A nanobody on the strand-rich face of a cyanobacterial VOC domain-containing protein

The surface covered here is mostly β-strand, with a few loop residues and one helical residue at its edge. It offers three kinds of ground: a greasy patch containing tryptophans, a stretch of exposed strand backbone beside an arginine, and an acidic edge. The target is a VOC domain-containing protein from Cyanophyceae, and the chain shown may be one domain of it. The binder is a nanobody of 114 residues, numbered sequentially along the chain rather than by an antibody scheme.

Target sequence: MLPNPQPRFSGGSNIALKIPRFRFAKTVAFYRDTLRLPYLGQRDTSHVFQFGAMRLWLDEVPHYSQADVWLELSTNDLEGAVAYLTAAQTPVRDELEPLGDFRGHWISDPSGVVHLLSQNEEAQTV
Starting nanobody sequence: QVQLVESGGGLVQAEGSLRLSCLVSGDMFEYTPAGWYRQAPGKQREFVARIGAGGITTYADSVRGRFTISKDNSKKTLYLQMGSLQPEDTAVYYCRLDEWIPYWGQGTQVTVSS

Folding the sequences together gives this model.
């Protein structure tokens, strides 16, 4: 039994494409030069584009054989969300990438699509 | 690598003012929301102020009307103008850049004496 009200979830504002090394430069050029989406620049090795209301992050992954999509979820109650999801057979997948001090967890949906589940730190309005 | 370097902290008397600065390295500052958080001893880090990519500002209730967040895209610098400071404002202040996984500065100490 959860100690808190049921956590709320919403979609986030970030999408990552995890792109195999052998296709990475070509894929970056597709978004930047062929489609000419608004290019926001680099963060570390990622190339970032404005993608409608979202940001699209192109990340190189050296050992993938095909591209993958990682999504973002926000919640109002991270600790409660983890407990809720674990009870619903959706355990955390934090072995996928380190998060350091960031308040978040990786999860996979039933189809294996990875999501960053994060605490909405903007709840301090008015 | 994105780095955030805070400055401007220090000791100030109650009712005093300070301006904090956060210099941001990297090329996405203009397009990325940014904000200030603070952590007092023994407490969780809490939101103070945020400025969105389009310039819309948001403040915690406890600082509304006393603090002003702003940024200068040409200098890649985020500011927090703090006025009417009180002892409960004593904390380490952190700047944050709201990338997908946020970047944090190391913090600058603000101490408000009675």
């Amino acid at each position: 039994m959860l100690p808190n009200p049921q956590p709320r979830f919403s979609g986030g504002s970030n999408i990552a494409l995890k792109i195999p090394r052998f296709r990475f430069a070509k894929t970056v050029a597709f978004y930047r030069d062929t489609l000419r989406l608004p290019y926001l620049g680099q963060r570390d090795t990622s190339h970032v584009f404005q993608f409608g209301a979202m940001r699209l992050w192109l990340d190189e992954v050296p050992h993938y054989s095909q591209a993958d999509v990682w999504l973002e979820l926000s919640t109002n109650d991270l600790e409660g969300a983890v407990a809720y999801l674990t009870a619903a057979q959706t355990p955390v997948r934090d072995e996928l990438e380190p998060l350091g001090d960031f308040r978040g967890h990786w999860i996979s949906d039933p189809s294996g699509v990875v999501h960053l589940l994060s605490q909405n730190e903007e709840a301090q309005t008015v | 690598q994105v780095q955030l370097v805070e400055s401007g902290g220090g000791l100030v008397q109650a009712e005093g003012s300070l301006r904090l600065s956060c210099l941001v390295s990297g090329d996405m500052f203009e397009y990325t929301p940014a904000g200030w958080y603070r952590q007092a001893p023994g407490k969780q880090r809490e939101f103070v102020a945020r400025i969105g990519a389009g310039g819309i500002t948001t403040y915690a209730d406890s600082v509304r009307g006393r603090f002003t967040i702003s940024k200068d895209n040409s200098k890649k610098t985020l500011y927090l103008q703090m006025g009417s400071l009180q002892p409960e404002d004593t904390a380490v202040y952190y700047c944050r850049l709201d990338e997908w996984i946020p970047y944090w500065g190391q913090g600058t100490q603000v101490t408000v004496s009675s």

In the starting model, the binder's Trp100, in CDR3, filled the greasy patch, touching the target's Asn14, Ile15, Ala16, Trp57, Trp70, Glu72 and Leu116. Beside it, the binder's Glu99 formed a salt bridge with the target's Arg43, and its Arg96 formed another with the target's Glu121. From CDR1, Asp27 also paired with Arg43, Met28 lay against Gly41, Arg43 and Val48, and Tyr31 rested on Leu40. Structures and outcomes alike are computed, not measured: every effect reported below rests on an interface score from a structure prediction model. All replacements are in the nanobody, and each trial is compared with the best design so far.

Trial 1 tested M28H, in CDR1. The variant ranked lower, and the starting design was kept. Methionine had been touching the target's Gly41, Arg43 and Val48; the model could not place the histidine reliably. A likely reason is that a more polar ring is a poorer partner for Val48 than methionine's greasy chain.

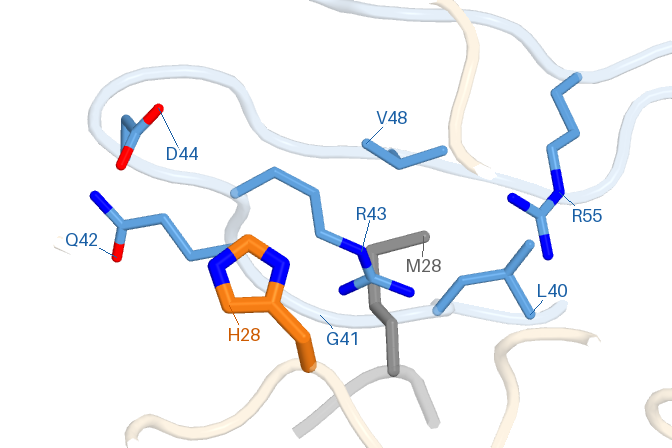
Close-up of M28H, with the old side chain in gray, the new one in orange and the target's residues, including Gly41, Arg43 and Val48, in blue. These views use one predicted model apiece and draw its polar contacts as dashes; the discussion ignores those that don't recur across predictions.

Trial 2 tested Y103R, near the end of CDR3. It ranked far higher and became the best design so far. Tyr103 had made only slight contact with the target's Arg43 and Asp44. Arg103 lay against Arg43 and formed a salt bridge with Asp44, and the gain probably owes something to that pairing of opposite charges. Elsewhere, the backbones of the binder's Val2 and Asp27 gained hydrogen bonds to Asp44 and Arg43, and Ile101 reached Leu116.

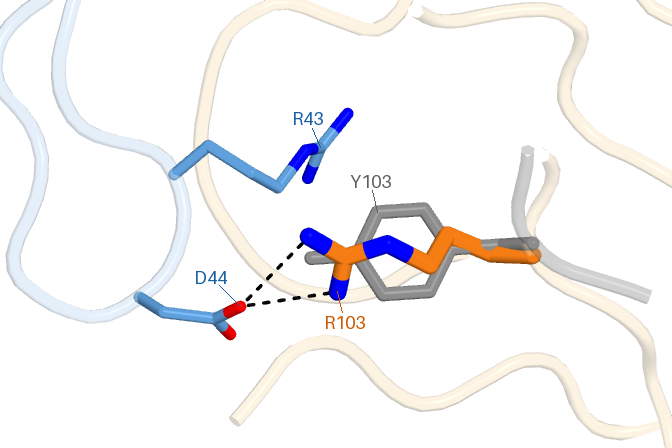
Close-up of Y103R beside the target's Arg43 and Asp44.

Trial 3 combined M28Y with G52Y, the latter in CDR2. The pair ranked far lower, so the design with Arg103 stayed in place. Met28 by now also touched the target's Leu40, while Gly52 had no lasting contact. Neither tyrosine was placed with any certainty, so the contacts do not show which one did the harm.

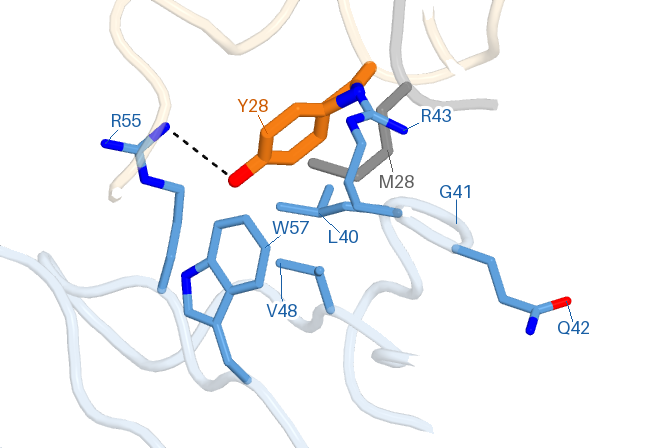
Close-up of M28Y, with the target's Leu40, Gly41, Arg43 and Val48 among the residues drawn.

Trial 4 tested L97I, in CDR3. It ranked lower and was not carried forward. Both leucine and isoleucine only grazed the target's Arg43. The backbone of the binder's Ser25 gained a hydrogen bond to Arg43, but Arg103 no longer lay against that residue. Because the two side chains are so alike in size and polarity, the contacts offer only a partial explanation.

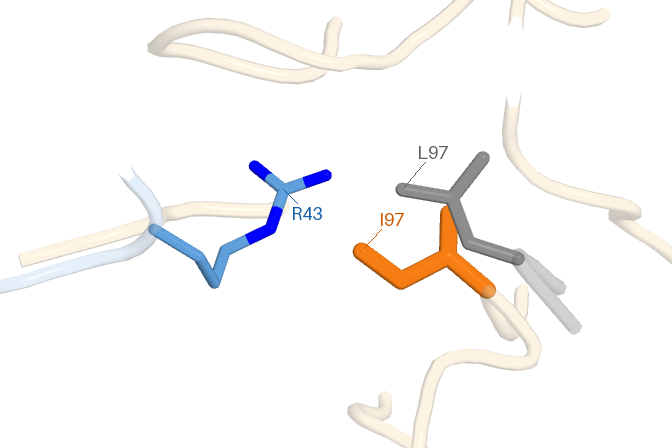
Close-up of L97I near the target's Arg43.

Trial 5 paired Y31L, in CDR1, with R103Y. The result ranked far lower, and the best design so far was unchanged. Tyr31 had rested on the target's Leu40, with its backbone hydrogen-bonded to Arg55; neither new side chain had a dependable position. R103Y simply undoes the replacement from trial 2, giving up the charge that paired with Asp44, so a loss was to be expected from it. What Y31L added cannot be separated.

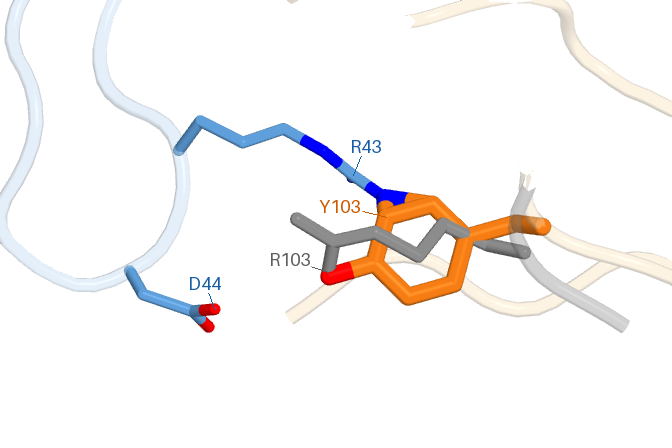
Close-up of R103Y beside the target's Arg43 and Asp44.

Trial 6 joined D27S, in CDR1, to R96P, at the start of CDR3. Together they ranked far lower and were dropped. Asp27 had touched Gly41 and hydrogen-bonded to the backbone of Gln42, while Arg96 had held the target's Glu121 in a salt bridge. Ser27 bonded to the backbone of Leu40 instead, Pro96 had no lasting contact, and the whole binder shifted on the target. Each replacement removed a charge, which may have loosened the modelled arrangement, but the trial cannot apportion the blame.

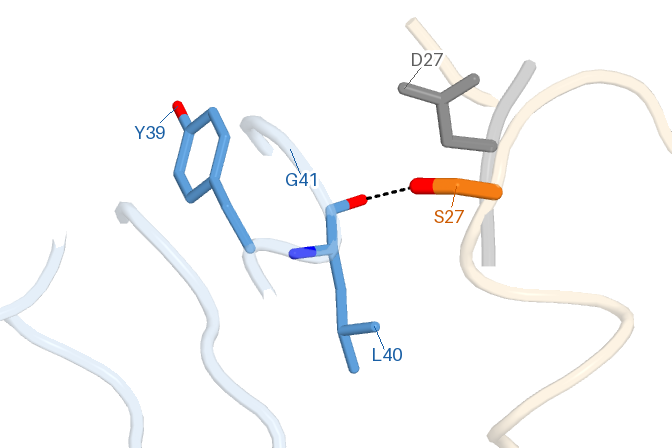
Close-up of D27S, with the old binder laid onto the new pose and the target's Tyr39, Leu40 and Gly41 drawn.

Trial 7 tested W100F, at the center of CDR3. It ranked far lower, and tryptophan was retained. Phenylalanine still touched the same target residues: Asn14, Ile15, Ala16, Trp57, Glu72 and Leu116. The list of contacts therefore hides the difference; perhaps the smaller ring fills the patch less completely. The binder's Ile101 also lost its contact with Leu116.

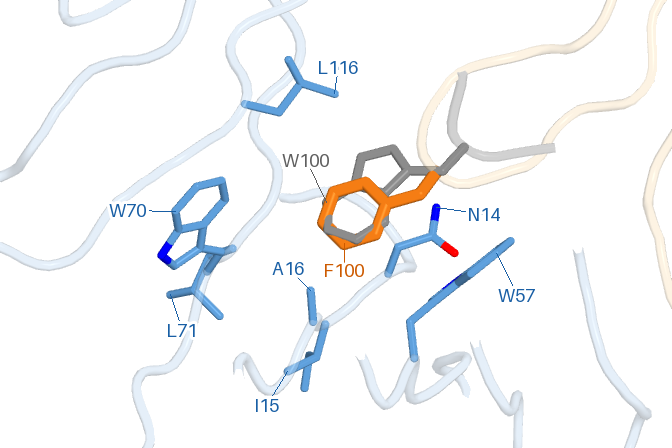
Close-up of W100F, with the target's Asn14, Ile15, Ala16, Trp57 and Leu116 among the residues drawn.

Trial 8 tested M28I. It ranked far lower, leaving the best design so far as it was. Isoleucine is as greasy as methionine, yet the model gave it no settled position against Leu40, Gly41, Arg43 and Val48. Greasiness alone thus seems insufficient here; isoleucine's shorter, branched shape may suit the site less well.

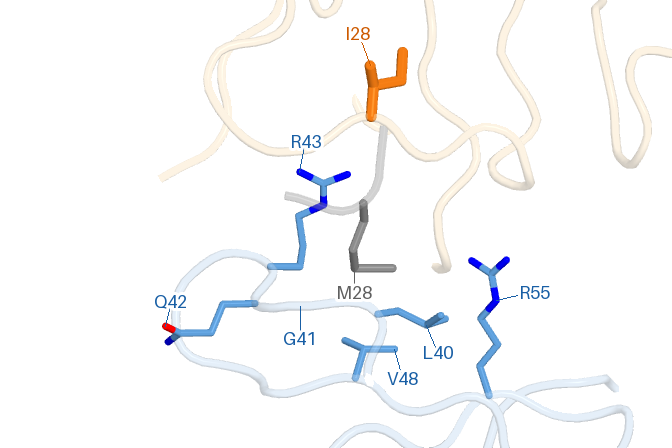
Close-up of M28I laid onto the earlier design's pose, with the target's Leu40, Gly41, Arg43 and Val48 among the residues drawn.

Trial 9 brought together Y31M and R96Y. This variant ranked far lower and went no further. Tyr31 had contacted the target's Leu40, and Arg96 had formed the salt bridge with Glu121. Both replacements were modelled without certainty. Tyrosine cannot supply arginine's positive charge, which may account for part of the loss, though the share due to Y31M is unknown.

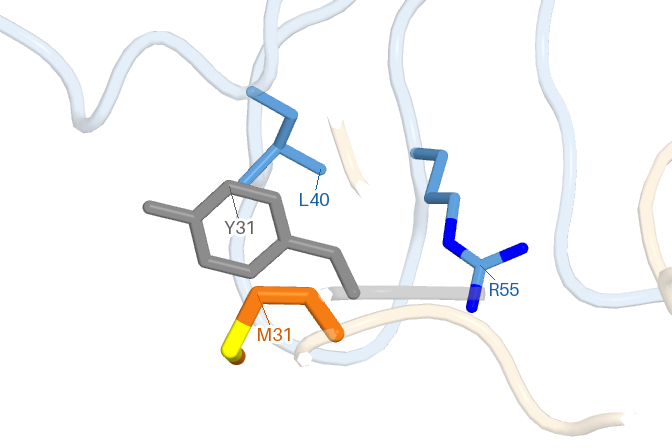
Close-up of Y31M, with the target's Leu40 and Arg55 drawn.

Trial 10 put M28Y together with R103Y. The double variant ranked far lower, so Met28 and Arg103 both remained. Neither tyrosine settled into a trustworthy position. As in trial 5, R103Y restores the starting residue and forfeits the salt bridge with the target's Asp44, so the trial says little about M28Y by itself.

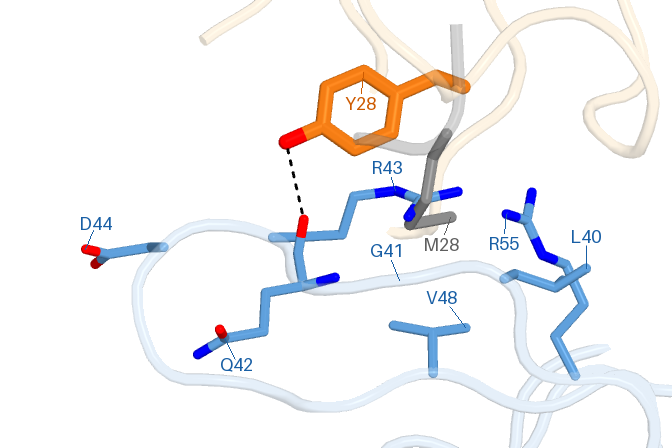
Close-up of M28Y, with the target's Leu40, Gly41, Arg43 and Val48 among the residues drawn.

Trial 11 coupled M28L with I101F, in CDR3. It ranked far lower and was set aside. Ile101 had been touching the target's Phe102 and Leu116, and Met28 its usual CDR1 neighbors. Both new side chains are greasy, so lost polarity or charge is no explanation; with both poorly placed in the model, the cause stays open.

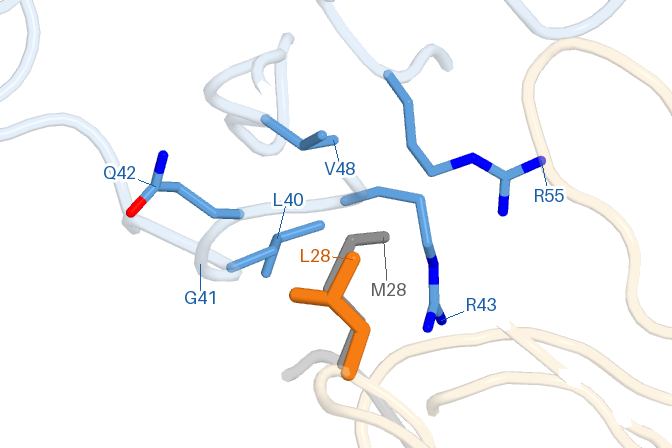
Close-up of M28L, with the target's Leu40, Gly41, Arg43 and Val48 among the residues drawn.

Trial 12 tested L97Y. It ranked far lower, and leucine was kept. Leu97 had only grazed the target's Arg43, so little direct contact was at stake, and the tyrosine's position was uncertain. The larger side chain may be hard to accommodate, but the contacts do not establish this.

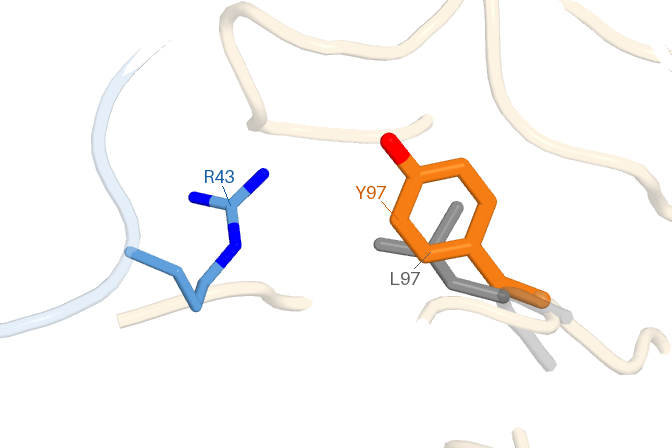
Close-up of L97Y near the target's Arg43.

Trial 13 tested W100M. The variant ranked far lower, with no change to the best design so far. Tryptophan had spanned the patch from Asn14 to Leu116; methionine was not placed there with assurance. It is greasy but lacks an aromatic ring and is smaller, so it probably fills the patch less well.

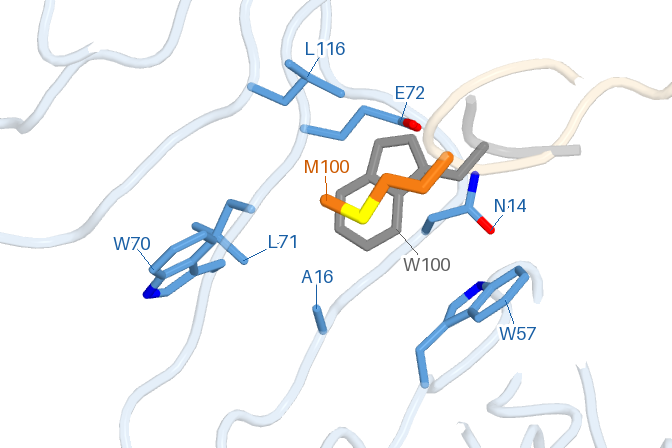
Close-up of W100M, with the target's Asn14, Ala16, Trp57, Glu72 and Leu116 among the residues drawn.

Trial 14 matched M28Y with I101D. The pair ranked far lower and was not adopted. Ile101 had lain against the target's Phe102 and Leu116, two greasy side chains. A charged aspartate is a poor match for them, which may explain some of the loss, but both new residues were uncertainly placed and M28Y changed at the same time.

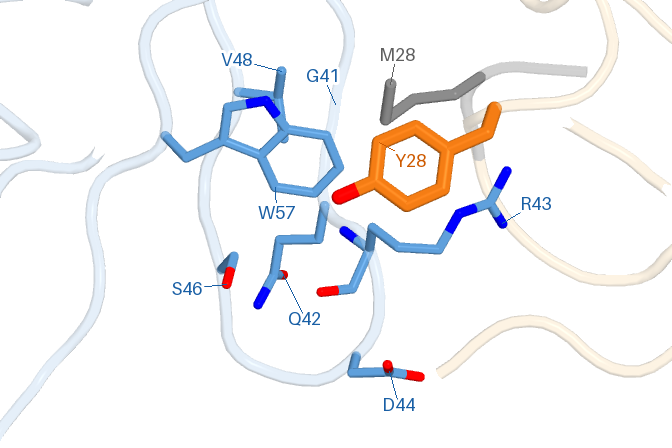
Close-up of M28Y laid onto the earlier design's pose, with the target's Gly41, Arg43 and Val48 among the residues drawn.

Trial 15 tested W100Y. It ranked far lower, and Trp100 stayed. Tyrosine kept most of the contacts, losing Ile15, and its side chain gained a hydrogen bond to the backbone of the target's Trp70. That bond evidently did not compensate, perhaps because this ring too is smaller than tryptophan's. Contacts elsewhere also slipped: Ile101 left Leu116, and Arg103 no longer lay against Arg43.

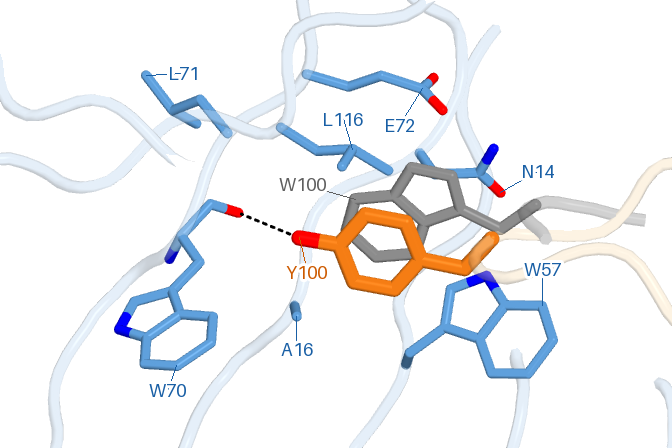
Close-up of W100Y, with the target's Asn14, Trp57, Trp70, Glu72 and Leu116 among the residues drawn.

Trial 16 tested M28F. It ranked far lower, so methionine held its place. Phenylalanine is greasy and larger, but the model found no reliable position for it beside Leu40, Gly41, Arg43 and Val48. A rigid ring may adapt less easily to this site than methionine's flexible chain.

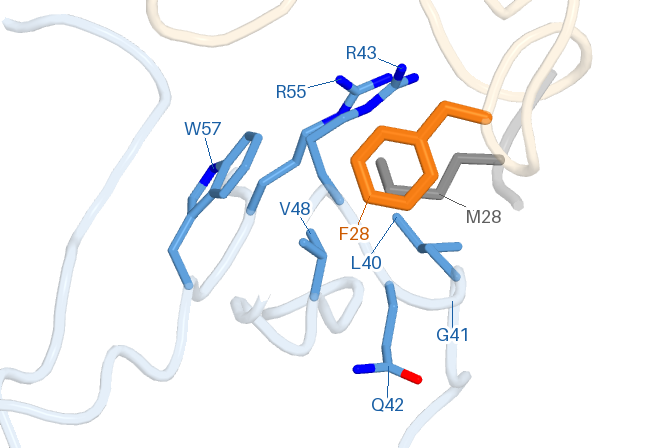
Close-up of M28F, with the target's Leu40, Gly41, Arg43 and Val48 among the residues drawn.

Trial 17 tested D27Y. It ranked far lower, and Asp27 was retained. The aspartate side chain had hydrogen-bonded to the backbone of the target's Gln42, close to the positively charged Arg43. Tyrosine, whose placement was doubtful, carries no negative charge, a plausible reason for the drop.

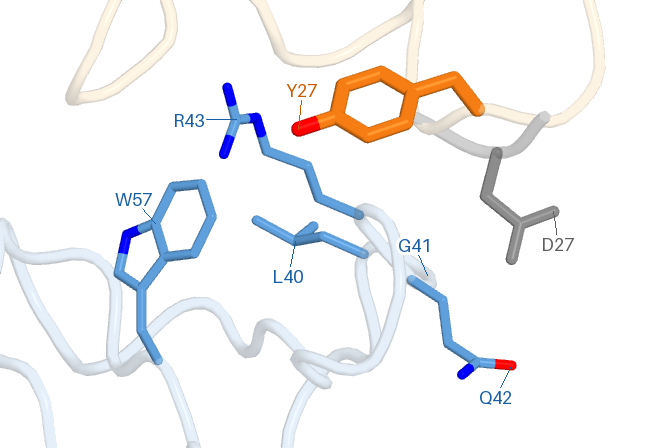
Close-up of D27Y, with the target's Gly41, Gln42 and Arg43 among the residues drawn.

Trial 18 combined D27E with E99D, so that the two acids traded lengths. The variant ranked higher and became the best design so far. Glu27 kept the hydrogen bonds to Gln42 and Arg43 and added contact with Gln42; Asp99 kept its salt bridge with Arg43 and its contact with Trp57. The binder's Thr32 gained a hydrogen bond to Arg43, and the backbone of Asp98 gained one to Arg55, while the backbone of Tyr31 lost its own. Negative charge was preserved at both positions, which fits the result, but neither replacement can be credited alone.

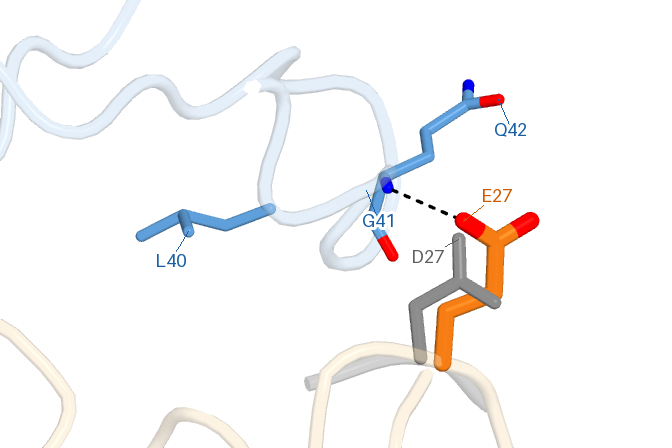
Close-up of D27E, with the target's Leu40, Gly41 and Gln42 drawn.

The overall best is therefore the design from trial 18, which carries Y103R, D27E and E99D and ranked far higher than the starting nanobody.

Final nanobody sequence: QVQLVESGGGLVQAEGSLRLSCLVSGEMFEYTPAGWYRQAPGKQREFVARIGAGGITTYADSVRGRFTISKDNSKKTLYLQMGSLQPEDTAVYYCRLDDWIPRWGQGTQVTVSS

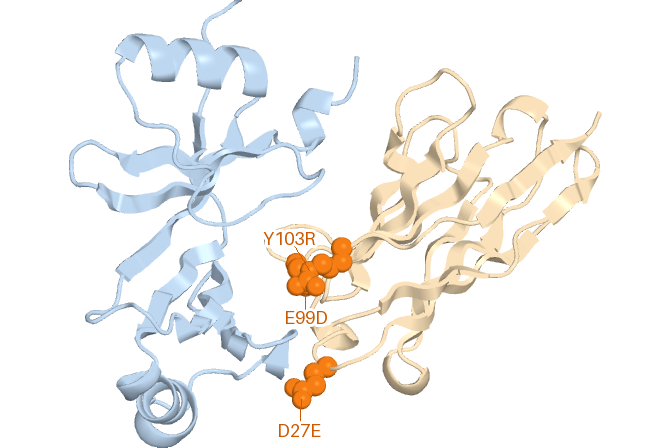
The whole final complex, with the target in pale blue, the binder in pale orange and the side chains that differ from the start as orange spheres.

Taken together, the predictions favor a binder that meets each part of this surface with matching chemistry. At position 100 they favor tryptophan, set in the patch formed by the target's Asn14, Ile15, Ala16, Trp57, Trp70, Glu72 and Leu116; phenylalanine, tyrosine and methionine each ranked far lower alone. At position 28 they favor methionine: histidine, isoleucine and phenylalanine all lost ground as single replacements, while tyrosine and leucine were tried only in combinations.

Around the target's Arg43, the predictions favor acids at positions 27 and 99. Tyrosine at 27 did badly alone and serine did badly in a pair; glutamate at 27 and aspartate at 99 did well together, with their separate shares unknown. At position 103 they favor arginine, which can pair with Asp44. Arginine at 96, facing Glu121, and isoleucine at 101, against Phe102 and Leu116, also look worth keeping, as does Tyr31 on Leu40, though these three were replaced only in pairs. Leucine is preferred at 97 for reasons the contacts leave unclear. What to avoid, on this evidence, is shrinking the central tryptophan, putting a ring or a branched chain at 28, or giving up the acid at 27.